Researcher: The target is methyltransferase type 11 from Methanomicrobiales: MKTGDPSSPNKYFGMYLMSESIDKPFNADGAKKMDSIAKGPFAPIYPIIADQIMDVCKITSGSCIDLGCGPAHLAIAVARVSDLAIDAVDSSPDMLTIATENIKEAGLSGRVRVVNGDVHALPYEDSSVDLIISRGSLFFWNDLNKAFLEIYRVLRPNGRTFIGGGFGTDALKEEIFRKMRSIDPKWEKNAEKRLKMQQSDKIPKALKAAGVAEYEIRRDLAGFWIIMRK

The starting nanobody is: EVQLVESGGGLVQPGRSLTLSCAASGFTVDSAIMTWYRQAPGKQRELVAFIGRGGTYYADSVKGRFTISRDNAKNSIYLQMNSLRPEDTALYYCAAHPTLEWGKPPGGTYWGQGTQVTVSS

Predicted complex (target, then binder):
Amino acid sequence: MKTGDPSSPNKYFGMYLMSESIDKPFNADGAKKMDSIAKGPFAPIYPIIADQIMDVCKITSGSCIDLGCGPAHLAIAVARVSDLAIDAVDSSPDMLTIATENIKEAGLSGRVRVVNGDVHALPYEDSSVDLIISRGSLFFWNDLNKAFLEIYRVLRPNGRTFIGGGFGTDALKEEIFRKMRSIDPKWEKNAEKRLKMQQSDKIPKALKAAGVAEYEIRRDLAGFWIIMRK
Amino acid sequence: EVQLVESGGGLVQPGRSLTLSCAASGFTVDSAIMTWYRQAPGKQRELVAFIGRGGTYYADSVKGRFTISRDNAKNSIYLQMNSLRPEDTALYYCAAHPTLEWGKPPGGTYWGQGTQVTVSS
Repeated sequence: MKTGDPSSPNKYFGMYLMSESIDKPFNADGAKKMDSIAKGPFAPIYPIIADQIMDVCKITSGSCIDLGCGPAHLAIAVARVSDLAIDAVDSSPDMLTIATENIKEAGLSGRVRVVNGDVHALPYEDSSVDLIISRGSLFFWNDLNKAFLEIYRVLRPNGRTFIGGGFGTDALKEEIFRKMRSIDPKWEKNAEKRLKMQQSDKIPKALKAAGVAEYEIRRDLAGFWIIMRK
Repeated sequence: EVQLVESGGGLVQPGRSLTLSCAASGFTVDSAIMTWYRQAPGKQRELVAFIGRGGTYYADSVKGRFTISRDNAKNSIYLQMNSLRPEDTALYYCAAHPTLEWGKPPGGTYWGQGTQVTVSS
């Protein structure tokens, strides 16, 4: 993939949220802006979703990967409520730099590490990972069949996933949408487009093609989550 | 039947403290994400704090001043509010967010009726 137009870093971040090329690299400025939004209006979603992951998946120790980790706020939140060893996986070097800084600031460098990786060819052995989490990344996976095959390959027997997108609760989603209208008036249109994509039959078809025997796709006002059991 | 009953609101002077309580029935508070919200006159409802199985969260406007806690024996949560400011004046709501358990349908948010906090000299 070619990098975006270097003369318009905010354009690349904004264009990344539309239906145009869902290529990965933010430049350093775009990555910093994403992190500032994550630390601002989005901040409460990560501990809420981490609590939901613990309640639903019930895997509190062993190995975990966070696919498309971004600045690593979800990985950090999960580490705080578990004994998991977490790999924060992203394909963007600029995001991994920010993730490393956030992990260090959280005092979690011994529990969470960054990994440069691609969901379509994960650098893990078969049946080696207990828990796979991902928030807000699957909309950028170019080949869902290949991605879910890799996810299911690396997942250990009795392992679980919590993959999707969401805002934790319906009440919190409303608050975030309100705050984001003030910060970025076009953000809501892009976010609604992503939520509409969640209604596509492409995801169930890709899960069946990957041979995932047991899964639940849970949709509500707050978002949507793919919960697999192996 | 799920019920949430808030108490402990009142009129206090700036700089003073107040403790809000929320008694739950119909579920156990350690099985849900429990949240305090507030709504000032003419403003939208906003998150103040929450407590889940493994952690807590505080809005930036209350960090360092407010503490959320849970008492499983009384099936209650609390909001200790220190160093109160006039901007903290609001109707405070307790809310419960059901867990996303495998095989169970997702539920919505359950709300209490609220308790008024007024911070005025």

Modeller: Every structure and outcome here is a computed prediction, with no experiment to confirm it.

Researcher: Numbering sequentially along each chain, the binder's Tyr57 in CDR2 rests against the target's helical Pro44 and Pro47. What does Y57T do?

Modeller: The design is predicted to bind far worse than the starting nanobody, our reference. Threonine only grazes Pro47, and is probably too small to cover both prolines as the aromatic ring does.

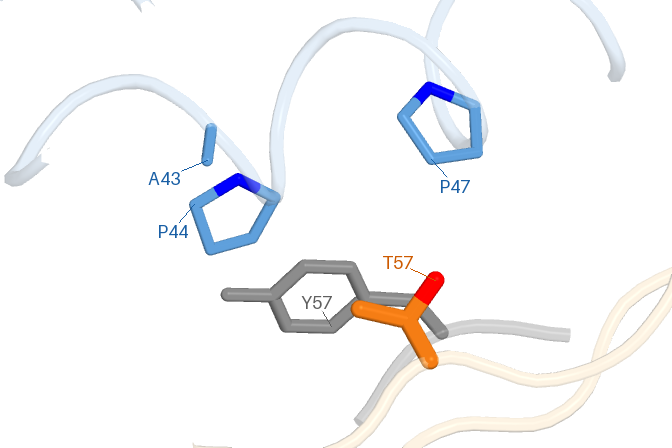
Y57T beside target Ala43, Pro44 and Pro47, with the old side chain gray, the new one orange and target residues blue. Each close-up shows one of several predicted models, with close polar atoms joined by dashes; the text follows the consensus of the predictions, so the two can differ.

Researcher: Thr109 in CDR3 hydrogen-bonds to the target's Asp170. How does T109R fare?

Modeller: Predicted binding is far worse. Arginine might seem a natural partner for aspartate, but it cannot be placed reliably, so the cause is unclear.

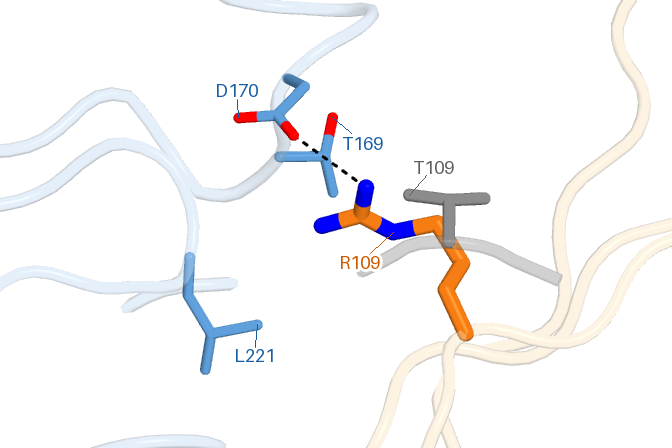
T109R with target Thr169, Asp170 and Leu221.

Researcher: Arg53 in CDR2 makes a backbone hydrogen bond to target Asp51 and a salt bridge with Asp55, close to the positive Lys58. What about R53L?

Modeller: It is predicted to bind worse. Leucine keeps the backbone bond and leans on Asp51 but loses Asp55. The salt bridge seems to outweigh any repulsion from Lys58.

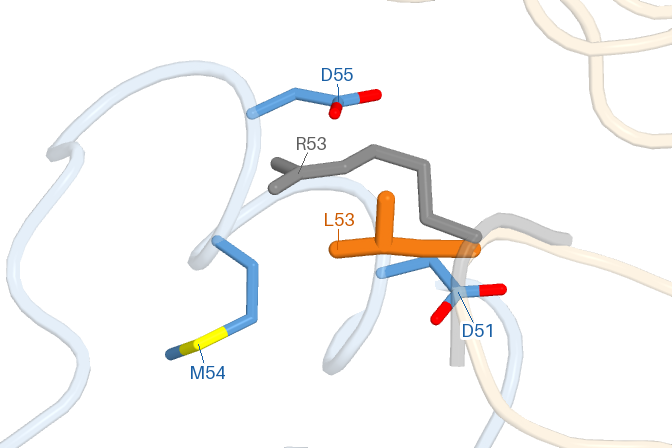
R53L with target Asp51, Met54 and Asp55.

Researcher: And R53A, trimming that same partner of Asp55 to a methyl group?

Modeller: This design is predicted to bind far worse than the reference. Alanine retains only the backbone bond, and the binder's Leu100 loses contact with target Arg218. Alanine probably costs more than leucine because it offers no packing to offset the missing salt bridge.

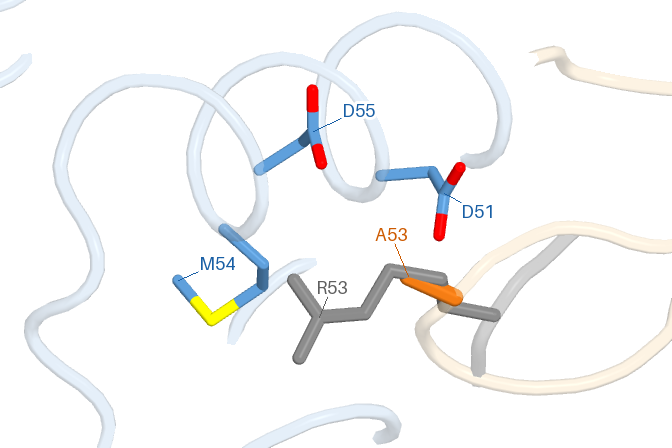
R53A with target Asp51, Met54 and Asp55.

Researcher: Y57V puts valine where the binder's tyrosine covers target Pro44 and Pro47. What happens?

Modeller: Far worse binding is predicted. Valine reaches only Pro44. Polar or not, both small branched replacements fall short, suggesting that the ring's breadth matters.

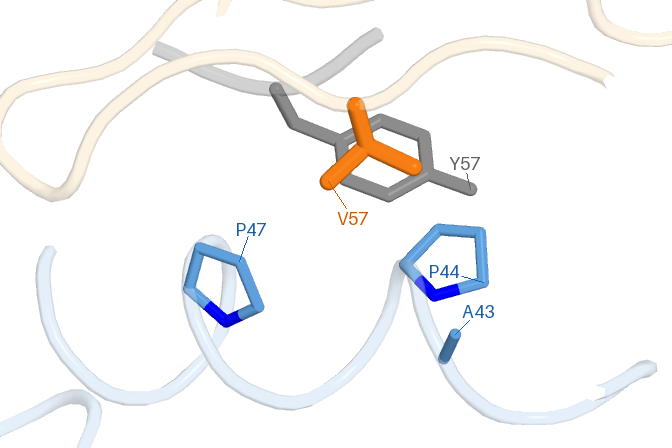
Y57V with target Ala43, Pro44 and Pro47.

Researcher: In CDR1, Ile33 sits against target Ile48 and Asp51. What comes of I33Y?

Modeller: It is predicted to bind better and becomes the reference. Tyr33 meets target Gln52 and hydrogen-bonds to Asp55, plausibly suiting this polar stretch of helix. Other contacts shift too: the binder's Tyr37 leaves target Ala171 and hydrogen-bonds to Glu175.

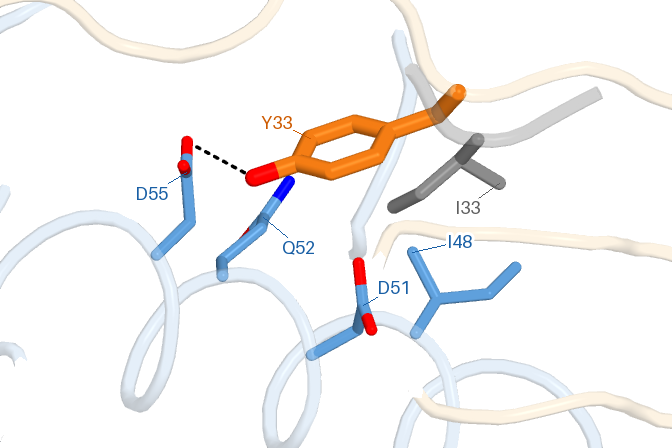
I33Y with target Ile48, Asp51, Gln52 and Asp55.

Researcher: Gly55 in CDR2 has a backbone hydrogen bond to target Asp51. How does G55A compare?

Modeller: Predicted binding is better, so the reference now carries I33Y and G55A. Alanine preserves the bond and touches target Pro47. That added nonpolar contact likely helps, even though the binder's Tyr37 loses its hold on Glu175.

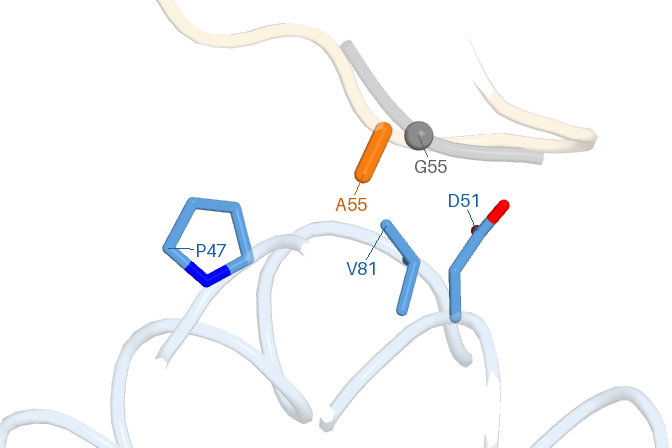
G55A with target Pro47, Asp51 and Val81.

Researcher: Its neighbour Gly54 also makes a backbone bond to target Asp51. What does G54Y do?

Modeller: The design is predicted to bind better, and G54Y joins the reference. Tyrosine keeps the bond while lying against target Asp51, Met54, Asp55 and Val81. It probably covers a partly hydrophobic surface that glycine leaves bare.

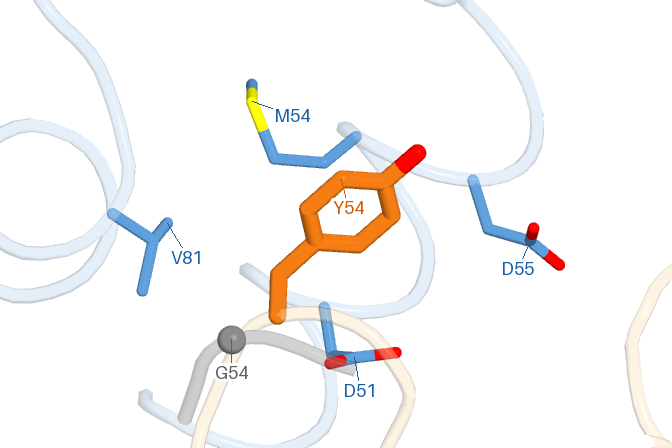
G54Y with target Asp51, Met54, Asp55 and Val81.

Researcher: Back in CDR3, T109Y replaces the threonine bonded to target Asp170. What is the result?

Modeller: It is predicted to bind worse. Tyrosine touches Asp170 without the hydrogen bond. With arginine also unfavourable, the site appears to prefer a compact polar side chain.

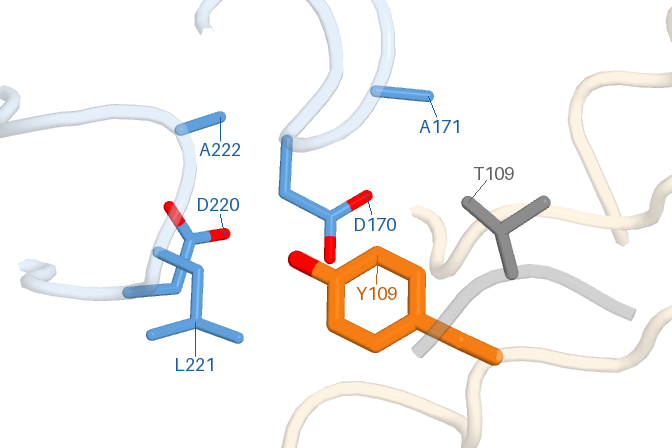
T109Y with target Asp170, Ala171, Asp220, Leu221 and Ala222.

Researcher: Glu101 in CDR3 only brushes target Arg218. What if E101K reverses its charge?

Modeller: Predicted binding is about the same, and the reference stands. Lysine forms a salt bridge with target Asp55 but approaches Lys58, while the binder's Thr109 loses its bond to Asp170. The gain and the costs may cancel.

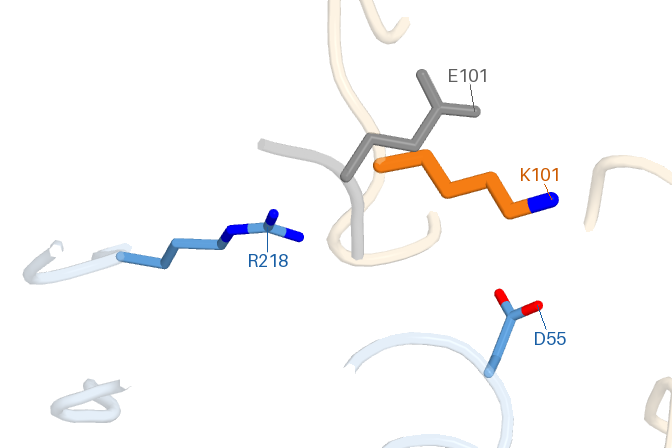
E101K with target Asp55 and Arg218.

Researcher: Pro105, also in CDR3, has no consistent contact with the target. What about P105W?

Modeller: It leaves predicted binding essentially unchanged, so proline stays. Tryptophan finds no lasting partner either, which likely explains why its bulk adds nothing.

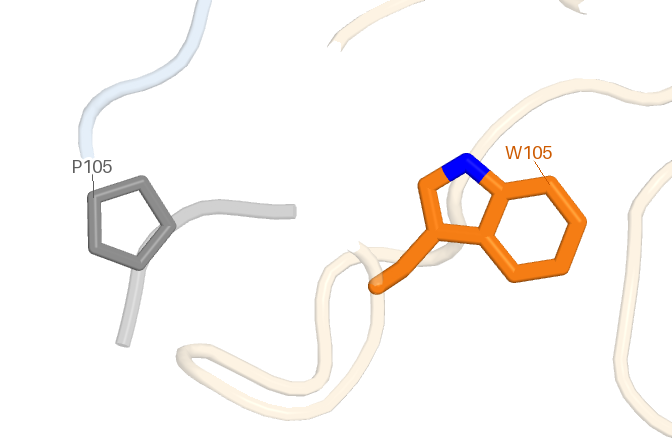
P105W with the old binder overlaid on the new pose and no target residue near enough to draw.

Researcher: Phe50 in CDR2 lies against target Ile48. How does F50N fare?

Modeller: The design is predicted to bind worse. Asparagine still touches Ile48, and the binder's Tyr33 gains contacts with Ile48 and Asp51. Even so, a small polar amide is presumably a poorer match for isoleucine than a hydrophobic ring.

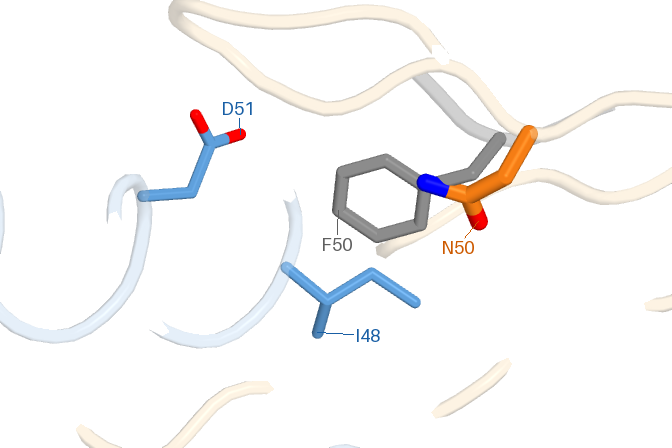
F50N with target Ile48 and Asp51.

Researcher: And F50D, putting an acid in place of that ring beside Ile48?

Modeller: Predicted binding is far worse than the reference's. Contact with Ile48 persists, but the binder's Thr109 loses its hydrogen bond. A negative charge against a hydrophobic residue, and near target Asp51, probably costs more than a neutral amide.

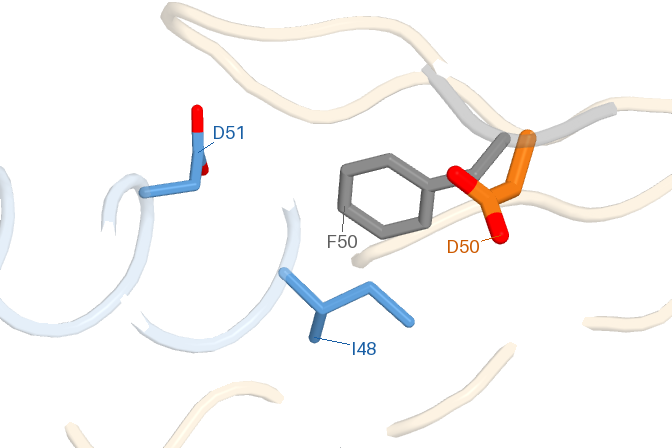
F50D with target Ile48 and Asp51.

Researcher: The binder's Tyr54 contacts target Asp51, Met54, Asp55 and Val81. What does Y54R change?

Modeller: It is predicted to bind about equally well, and the reference keeps tyrosine. Arginine retains the backbone bond to Asp51 and reaches Met54 and Val81. Its long aliphatic stem may stand in for the ring.

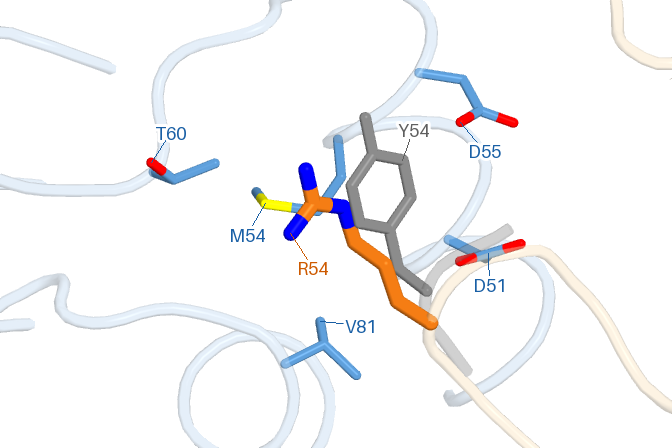
Y54R with target Asp51, Met54, Asp55, Thr60 and Val81.

Researcher: The binder's Tyr33 now rests only against target Gln52. What happens when Y33I restores the starting residue?

Modeller: Predicted binding hardly moves, and Tyr33 stays. Isoleucine just skims target Ile48, Asp51 and Gln52, while the binder's Phe50 regains Pro47. Tyr33 already lacks its earlier bond to Asp55 in the reference, so its advantage may have faded with the CDR2 edits.

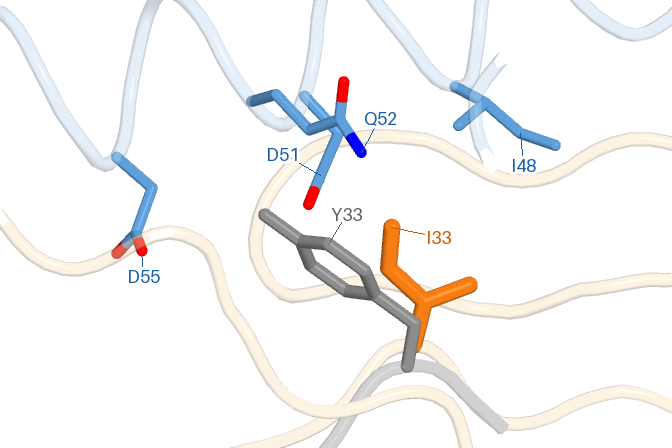
Y33I with target Ile48, Asp51, Gln52 and Asp55.

Researcher: Gly52 in CDR2 makes glancing contact with target Asp51. What about G52E?

Modeller: It is predicted to bind far worse. The glutamate's placement is too uncertain for contacts to explain this. Crowding or repulsion from Asp51 is possible, but both are conjecture.

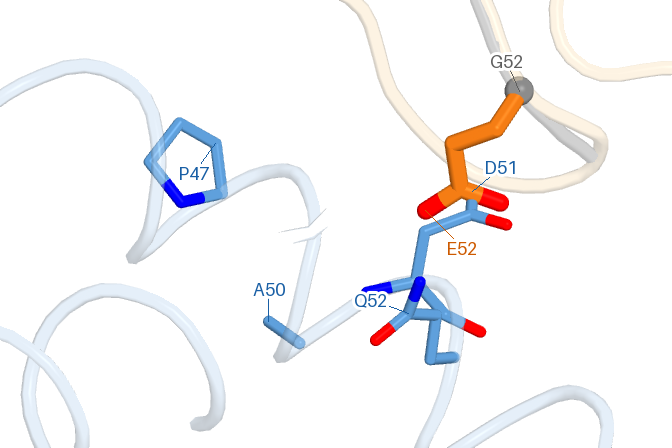
G52E overlaid on the earlier design's pose, with target Pro47, Ala50, Asp51 and Gln52.

Researcher: His97 in CDR3 touches Thr169 in a target loop. How does H97S compare?

Modeller: Predicted binding is similar, so the edit is not kept. Serine still meets Thr169, and the binder's Thr109 adds a backbone bond to target Asp170 and contact with Ala171. The histidine ring seems dispensable.

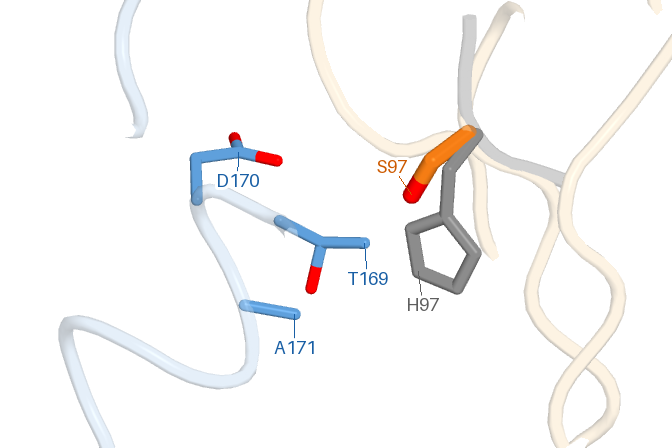
H97S with target Thr169, Asp170 and Ala171.

Researcher: Which design is best overall?

Modeller: The reference carrying I33Y, G54Y and G55A has a confidently modelled interface and is predicted to bind far better than the start. Its sequence is: EVQLVESGGGLVQPGRSLTLSCAASGFTVDSAYMTWYRQAPGKQRELVAFIGRYATYYADSVKGRFTISRDNAKNSIYLQMNSLRPEDTALYYCAAHPTLEWGKPPGGTYWGQGTQVTVSS

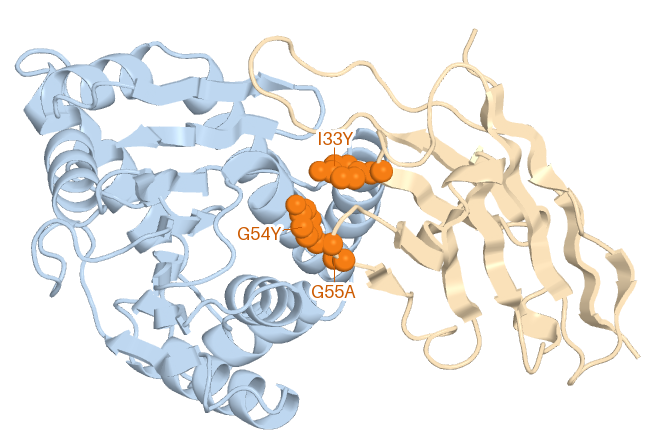
The final complex, with the target pale blue, the binder pale orange and side chains that differ from the start as orange spheres.

Researcher: What does this target want from a binder?

Modeller: The predictions favor a CDR2 that closely covers the target's helical surface from Pro44 to Asp55, with backbone hydrogen bonds to Asp51. On the binder, that means a hydrophobic ring at 50 against Ile48, arginine at 53 for Asp55, and a broad ring at 57 over the prolines. Position 54 does well with tyrosine or arginine reaching target Met54 and Val81, and position 55 with alanine against Pro47.

Outside CDR2, they favor threonine at 109 bonded to target Asp170. Tyrosine at 33 helps initially, but isoleucine does about as well once CDR2 is filled out. Binder positions 97, 101 and 105 each tolerate the one replacement tried. Avoid small branched residues at 57, losing the charge at 53, polar residues at 50, glutamate at 52 and bulky residues at 109.